# Side-chain recognition between a minibinder and a Tilletia dioxygenase-domain protein

Target sequence: MTVASANQTQSRAPVYFIAHGGPPTLFDTAHPAHKHWTRWGAEVQDQIKHDHIKGIVFVSAHWQAELGSSKNPHQVQINTDESNPLVYDYYNFPAHFYKLQFTSHNPRPFSDRVAHTLRTHGFDVEPTKRGLDHGVFIPLKAAFHNVLPPDSPHPKPVSSHDSGRDGLPSNIPLVQISLPSELIAGQAAAQASIDLGRALRSLRDQQIAIVLGGQPVHNLRSFMTTMRSGALPDPSTGLYRPEPFATAFSHALSEAILSSRSSSASSAGNDDDDDEQAAKLEKERDGKLLALLLRPEWKLAHPTDEHFLPLAVAVGASYPSDPVVEDTPVAEGGMAWNMYRFG

Starting minibinder: FSYSNKISAPPNEDNEDFTDEDMEDVLEDIEKATEEWKETLEDMGKESDDVNAWYFFSQLKKFQLKLVPVQKKYNVTIEQEILSADVDENVTW

Backbone model:
């Protein structure tokens, strides 16, 4: 037993599921999701200050492994570009959206450590010089707004929309990892994503936070139909009326995530009984998440899987004993904004 | 891009009739609340037919949110009938 690591051992880093919005959400400071990004950023900065977070792994809905025709569910790509350049993976926005800045670093020893951890858990990991897509940098840019000191090296301002001071502290590495291949879908994709989360999970003991960017409900076409309808946002919330499928799916999703924690206090025993109980609880947790894909509103909530799969990664990276905090459990049109911290 | 505002007063057992003068006050407050957006709305009508639909509707929402206090003040419902919009709806995000 490595109980010696417990004396003076820091707490395990959290897992975050973040509804990452879209590029316009960055400028919608009144939106509840944007307000939560700001609070989340303050929390992560506090965790960094107290050495509870020393690095970040990020998985976004907007990178699925592109490994030819392979359907191996345990293959992913890892970004190895040390400068973390931004990938403006959106189209036909005003010019200033293509000049957005966010400073972070991805030292090779960090990405090598993460890749090694994944490989020891049976993953095939392909190094890839890429950068960060908008599912990563949009919420982080809001969360870490003006964090860089004004007198330190940072990008020069390039527009009135960007001070050049948004970024992670220089001692906090950030690496993005892909989801499994888009050739894998449905239940198999969700299970592969849970497996990815489980393979990342031990990094939390090294104070590496695992951040997943997606949406609990993501039907962008339905959302645009709501906005085109002409009805104004609700005066009490500032949000468009949610579609029935968005309300139904996000409520079921919330129940599946939150109820997994309540069963962890049911029994106690010796160390062998605790391990067996933990494994049983993990199987039940995974099953509750996978059951969401059997719901009648599933295809309306997620016409394509990629925005749901990060939540499956988050579930896999969590322990049944992790406290779970829900924030921003709201829906509007064909979108939902539930966000979670595990641990 | 073009639109019109459709204003309805809901039935209310506690309120008196909604008059033409009440409507004039609503319309004045709509104009006042949206004054800063007049140029933006004009520019949105002049943008190319390839502007991102998510961006376009995000700007429209900001404009609509300026009307929400007017709805509350007068207990009316305001709906915007979108008469035409030239946007790229084939975006994915």
């Amino acid at each position: 037993m490595t109980v010696a690591s417990a004396n003076q051992t820091q707490s395990r880093a959290p897992v975050y599921f973040i509804a990452h919005g879209g590029p316009p959400t960055l400028f919608d400071t009144a939106h509840p999701a944007h307000k939560h990004w700001t609070r989340w950023g303050a929390e992560v900065q506090d965790q960094i200050k107290h050495d509870h977070i020393k690095g970040i792994v990020f998985v976004s809905a907007h990178w699925q492994a592109e490994l030819g025709s392979s359907k191996n569910p345990h293959q992913v790509q890892i970004n190895t570009d040390e400068s973390n350049p931004l990938v403006y993976d959106y189209y036909n926005f005003p010019a200033h959206f293509y000049k957005l800045q966010f400073t972070s670093h991805n030292p090779r020893p960090f990405s090598d450590r993460v890749a090694h951890t994944l490989r020891t858990h049976g993953f095939d990991v392909e190094p890839t010089k890429r950068g960060l897509d908008h599912g990563v940098f949009i919420p982080l840019k809001a969360a870490f707004h003006n964090v860089l000191p004004p007198d330190s090296p940072h990008p020069k301002p390039v527009s009135s929309h960007d001070s050049g001071r948004d970024g992670l502290p220089s001692n906090i590495p950030l690496v993005q990892i892909s989801l499994p291949s888009e050739l894998i879908a449905g239940q198999a994709a969700a299970q592969a994503s849970i497996d990815l989360g489980r393979a990342l999970r031990s990094l939390r003991d090294q104070q590496i936070a695992i951040v997943l960017g997606g949406q609990p409900v993501h039907n962008l076409r339905s959302f645009m139909t709501t906005m085109r309808s002409g009805a104004l946002p609700d005066p009490s919330t500032g949000l468009y009326r949610p579609e029935p499928f968005a309300t139904a799916f996000s409520h079921a999703l919330s129940e599946a995530i939150l109820s997994s924690r309540s069963s962890s206090a049911s029994s106690a025993g010796n160390d062998d009984d605790d391990d067996e109980q933990a494994a049983k609880l993990e199987k039940e947790r995974d099953g509750k998440l996978l059951a969401l894909l059997l719901r009648p509103e599933w295809k309306l909530a997620h016409p394509t899987d990629e925005h749901f799969l990060p939540l499956a990664v988050a579930v896999g990276a969590s322990y049944p004993s992790d406290p779970v905090v829900e924030d921003t459990p709201v829906a509007e049109g064909g979108m939902a904004w539930n966000m979670y911290r595990f641990g | 891009f073009s639109y019109s505002n459709k204003i309805s007063a809901p039935p209310n057992e506690d309120n008196e009739d909604f008059t033409d003068e009440d409507m004039e006050d609503v319309l004045e407050d709509i104009e006042k609340a949206t004054e800063e957006w007049k140029e933006t709305l004009e520019d949105m009508g002049k943008e190319s037919d390839d502007v991102n639909a998510w961006y376009f509707f995000s700007q429209l929402k900001k404009f609509q949110l300026k009307l929400v206090p007017v709805q509350k003040k007068y207990n009316v419902t305001i709906e915007q009938e979108i008469l035409s919009a030239d946007v790229d709806e084939n975006v994915t995000w």

The target was a Tilletia protein containing an extradiol ring-cleavage dioxygenase class III subunit B domain. Its site comprised an aromatic stretch from Y91 to F97, a region around H218 and L220, a helix bearing F223, M227 and R228, and a loop from G230 to Y240. The binder met these mainly through its second helix, second strand and C-terminal loop.

All structures were predicted, and every binding outcome was computed from them rather than measured. Each variant was built on and compared with the reference, the best design up to that point. Residues belong to the binder unless identified as the target's.

## K61L+V91I

K61, in the second helix, lay against target P233 and Y240 and formed a salt bridge with target E332, while loop residue V91 grazed target L220. In a word, the predicted outcome was worse. L61 kept the packing but not the bridge, and I91 reached target L220 and M224. Losing the charge may have outweighed the added nonpolar contact.

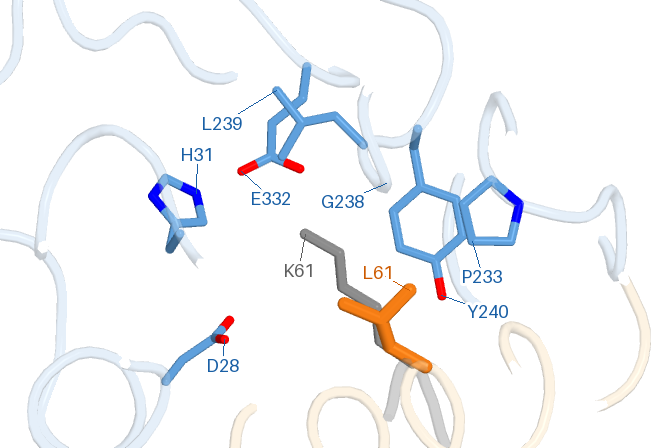
K61L near target P233, Y240 and E332, with the old side chain gray, the new one orange and target residues blue. Dashes in these pictures mark polar contacts in a single prediction; the discussion ignores those that don't recur across predictions.

## E89D

E89, in the C-terminal loop, paired with target R228. With this mutation, predicted affinity was preserved. The shorter aspartate made the same salt bridge, suggesting that either length could deliver the charge.

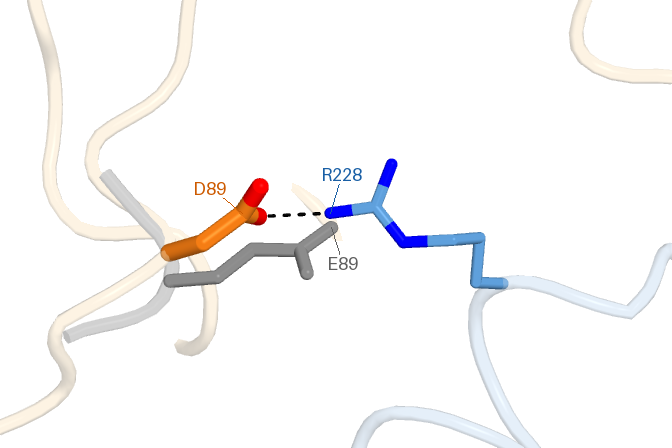
E89D beside target R228.

## Q71L+Q80E

Helix residue Q71 touched target L232, and strand residue Q80 shared a backbone hydrogen bond with target G230. The modelled interface was plausibly as stable as before. Both contacts faded as the binder shifted, and K61 traded target E332 for target D28, perhaps part of a compensating rearrangement.

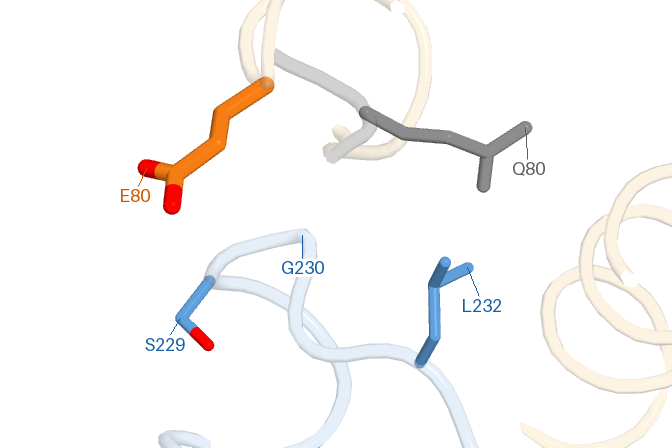
Q80E near target S229, G230 and L232.

## Q64L+V91Y

Helix residue Q64 touched target L232 and hydrogen-bonded to target Y240, while V91 brushed target L220. Set against the reference, the variant was indistinguishable in predicted binding. L64 met target G230 and L232, and the new tyrosine met target L220 and M224. Added packing may have offset the loss of that hydrogen bond and the K61 salt bridge.

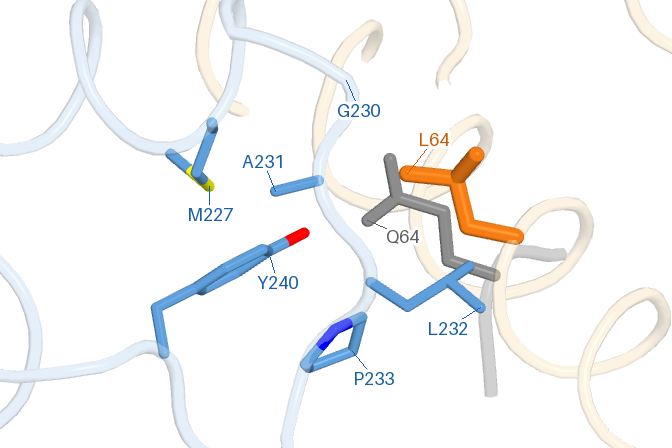
Q64L among target G230, L232 and Y240.

## W54M+E89D

W54, early in the second helix, contacted target P24, F93, L220, F223 and M227, and E89 paired with target R228. Predicted affinity was higher, and this variant became the reference. M54 lay against target L220, F223, M224 and M227, the salt bridge persisted, and terminal W93 gained target F223 and W337. Since E89D alone had been neutral, W54M was the likely cause; a slimmer, flexible side chain perhaps let W93 settle better.

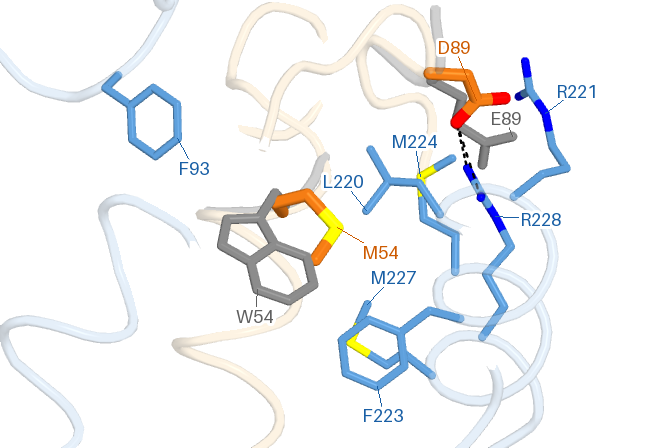
W54M+E89D with target L220, F223, M224, M227 and R228.

## Y55F+K61E+I78H

Y55 rested on target F93, P94 and F97, K61 bridged to target E332, and I78 touched target L232. The prediction, in short, was far worse. The binder could not be placed reliably, so no contacts could explain the result. Repulsion between E61 and target D28 and E332 was one possibility.

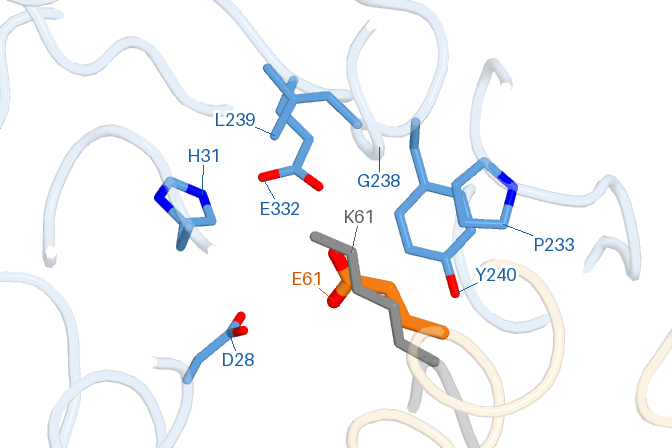
K61E, with the variant overlaid on the reference pose, near target D28, Y240 and E332.

## N52Q+L67Y+N90R

Loop residue N52 hydrogen-bonded to the backbone of target Y91 and N92, L67 touched target L232, and the N90 backbone bonded to target Y91. With these mutations, predicted affinity fell sharply. Q52 and R90 both lost their bonds to target Y91, and Y67 scarcely reached target L232. Glutamine's extra methylene may have misplaced the amide, though no mutation was tested alone.

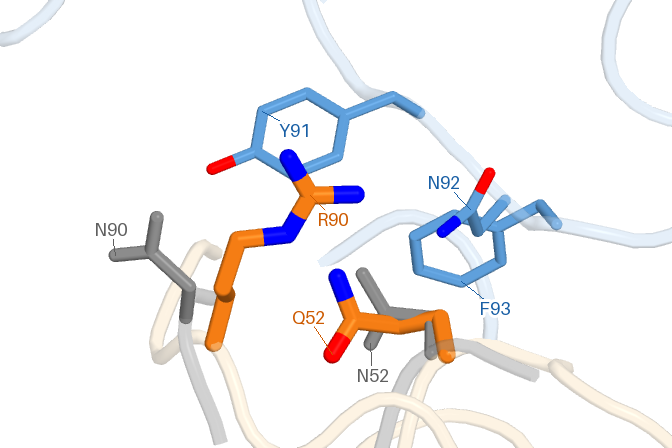
N52Q+N90R beside target Y91, N92 and F93.

## N52W+K61Y+W93T

N52 bonded to target Y91 and N92, and K61 to target E332. W93 nestled among target G21, G22, H218, L220, F223, M335 and W337, its backbone bonding to target H62 and H307. The modelled interface was plausibly far less stable. In a shifted pose, W52 made no lasting contact, Y61 lacked the salt bridge, and T93 retained only target L220. Any of these losses could have contributed.

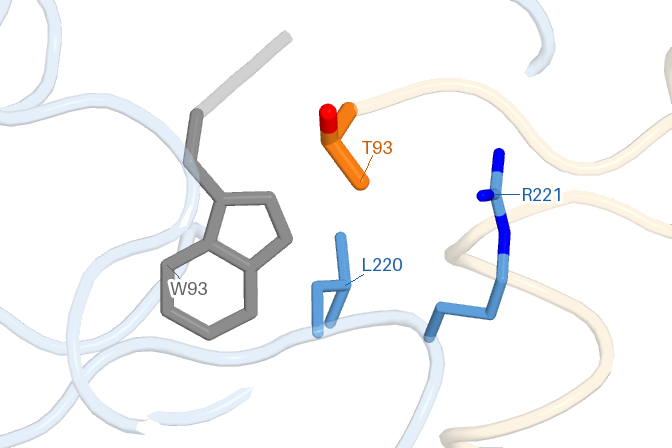
W93T, with the old binder overlaid on the new pose, near target L220 and R221.

## Q80L

Q80 contacted target G230 and L232, with a backbone hydrogen bond to the former. Compared with the reference, predicted binding was superior, and the mutation was carried forward. L80 only skimmed target S229 and G230, but Q64 gained hydrogen bonds to the backbone of target G230 and A231, and E47 met target P94. The benefit therefore seemed indirect, perhaps a better seating of the helix against the target loop.

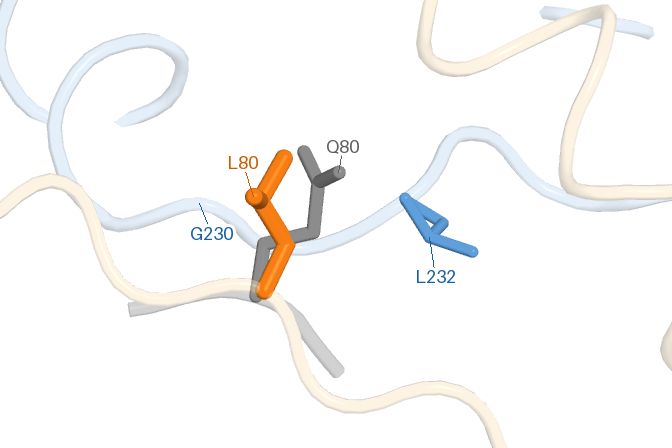
Q80L near target G230 and L232.

## L65F+I78T

L65 lay against target P233 and G238, and I78 lightly touched target L232. Computed affinity was much lower than the reference's. F65 lost target P233, T78 had no persistent contact, and Q64 and V68 also lost packing. A bulkier ring or a more polar strand may have disturbed the fit along this loop.

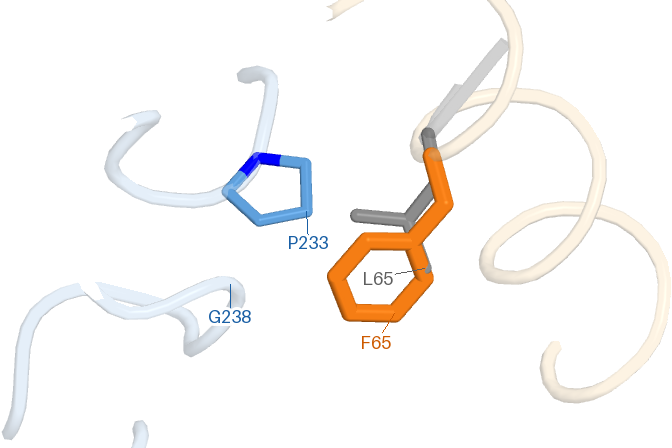
L65F beside target P233 and G238.

## D50E+A85L

Loop residue D50 grazed target N92, and strand residue A85 had no regular partner. The prediction came down to one word: worse. E50 remained marginal and L85 just reached target R228, which explained little. Elsewhere, E47 lost its contacts with target P94 and A95, a possible indirect cost.

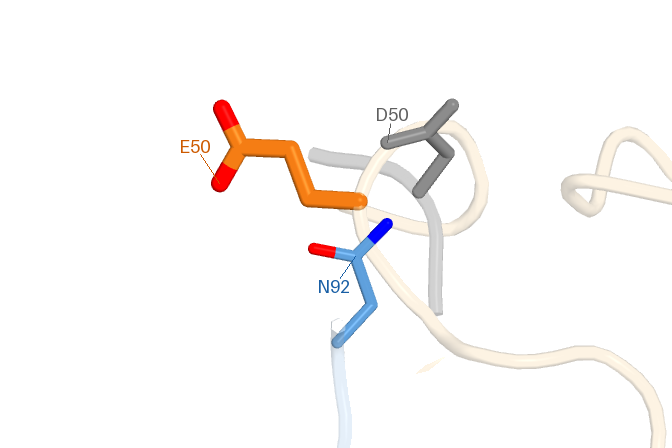
D50E beside target N92.

## M54L+L65M

M54 contacted target L220, F223, M224 and M227, and L65 contacted target P233 and G238. With this pair, predicted affinity slipped. M65 kept its partners, whereas L54 lost target F223 and M227, and Q64 lost its bond to target G230. Branched leucine may have followed the target helix less readily than methionine, although its effect was not isolated.

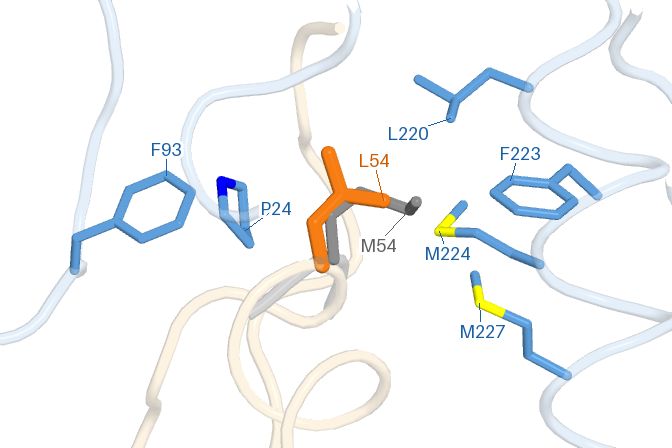
M54L among target L220, F223, M224 and M227.

## P10K+L60F+P69A

P10, in the first strand, and P69, in the second helix, made no sustained contact, while L60 brushed target M227. The modelled interface was plausibly more stable, and all three mutations entered the reference. F60 lay against target G230, L80 met target L232, and I82 met target R228; K10 and A69 stayed out of contact. Glycine leaves its backbone accessible to a ring, and replacing proline can regularize a helix or strand, so either effect could have helped.

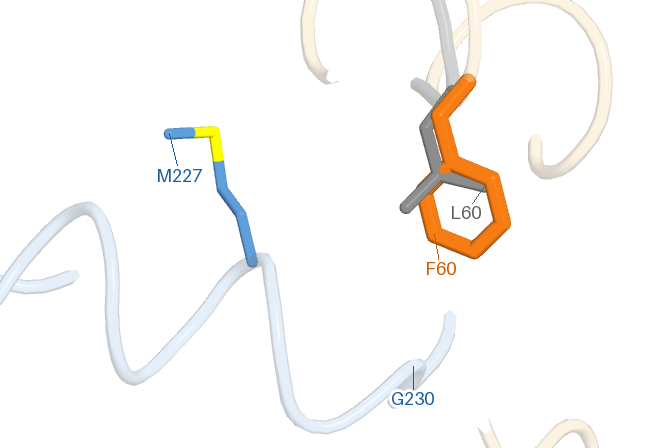
L60F near target M227 and G230.

## N52R+F60I+L80A

N52 bonded to target Y91 and N92, F60 covered target G230, and L80 touched target L232. Against the reference, predicted binding was greatly inferior. R52 lost the hydrogen bonds, I60 and A80 made little or no contact, and Q64 released the backbone of target G230 and A231. Polar and nonpolar losses probably compounded each other.

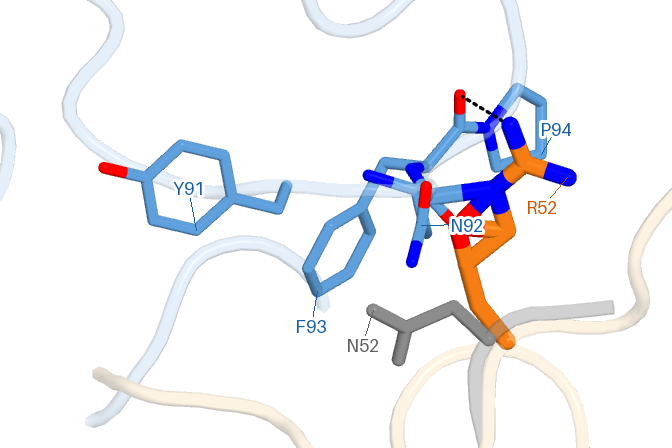
N52R beside target Y91, N92 and F93.

## S58H+Q64W+D88N

S58 touched target P24, Q64 hydrogen-bonded to target G230, A231 and Y240, and D88 bonded to target N92. Predicted affinity was lower than the reference's. H58 added target F27 and D28, but W64 exchanged the glutamine's network for a bond to the backbone of target P233, and N88 lost its hydrogen bond. Larger rings apparently did not repay the polar losses.

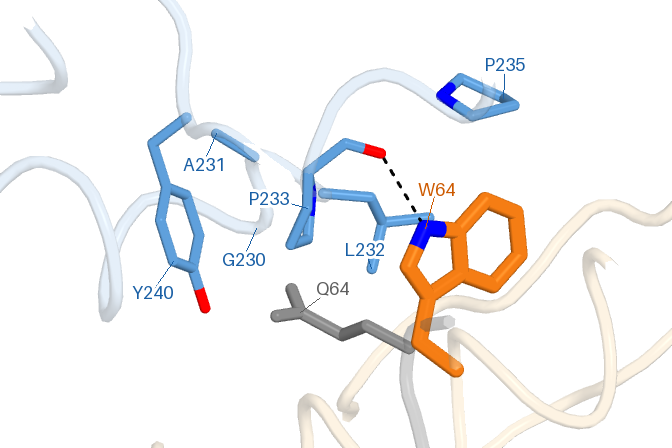
Q64W among target G230, A231, P233 and Y240.

## A53G+K61R

A53 skimmed target M224, while K61 touched target P233 and Y240 and bonded to target G238 and E332. In a word, the prediction was neutral, and the reference stood. G53 remained peripheral, and R61 bridged to target D28 as well as E332 but left target P233. Either basic side chain seemed adequate.

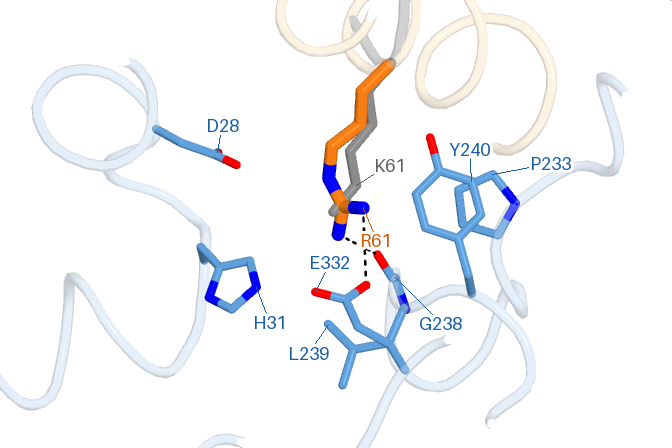
K61R near target D28, G238, Y240 and E332.

## The resulting design and the target's preferences

The best design carried P10K+W54M+L60F+P69A+Q80L+E89D. It was predicted to bind far better than the starting design, with a confidently modelled interface.

Final sequence: FSYSNKISAKPNEDNEDFTDEDMEDVLEDIEKATEEWKETLEDMGKESDDVNAMYFFSQFKKFQLKLVAVQKKYNVTIELEILSADVDDNVTW

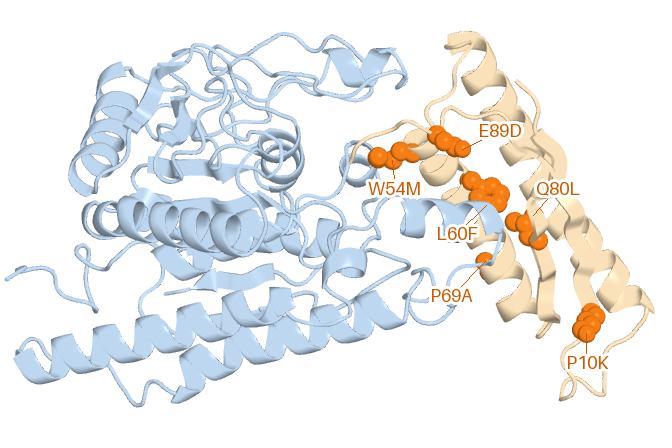
The final complex, with the target pale blue, the binder pale orange and mutated side chains as orange spheres.

The predictions favored specific polar contacts: asparagine at 52 against target Y91 and N92, lysine or arginine at 61 near target E332, and either acidic residue at 89 opposite target R228. Glutamine at 64 bonded along the target loop, although leucine had been tolerated in an early combination.

Among nonpolar contacts, they favored flexible methionine at 54, even though its packing had moved to target F93 and L220 in the final model, and leucine at 80 near target L232. The best design also held Y55 on the target's aromatic stretch, F60 over target G230, L65 against target P233, and W93 among target H218, F223 and W337.

The predictions disfavored variants that enlarged N52, removed the positive charge at 61, replaced L65 or shrank W93. Each of these changes came with other mutations, so their individual costs remained uncertain.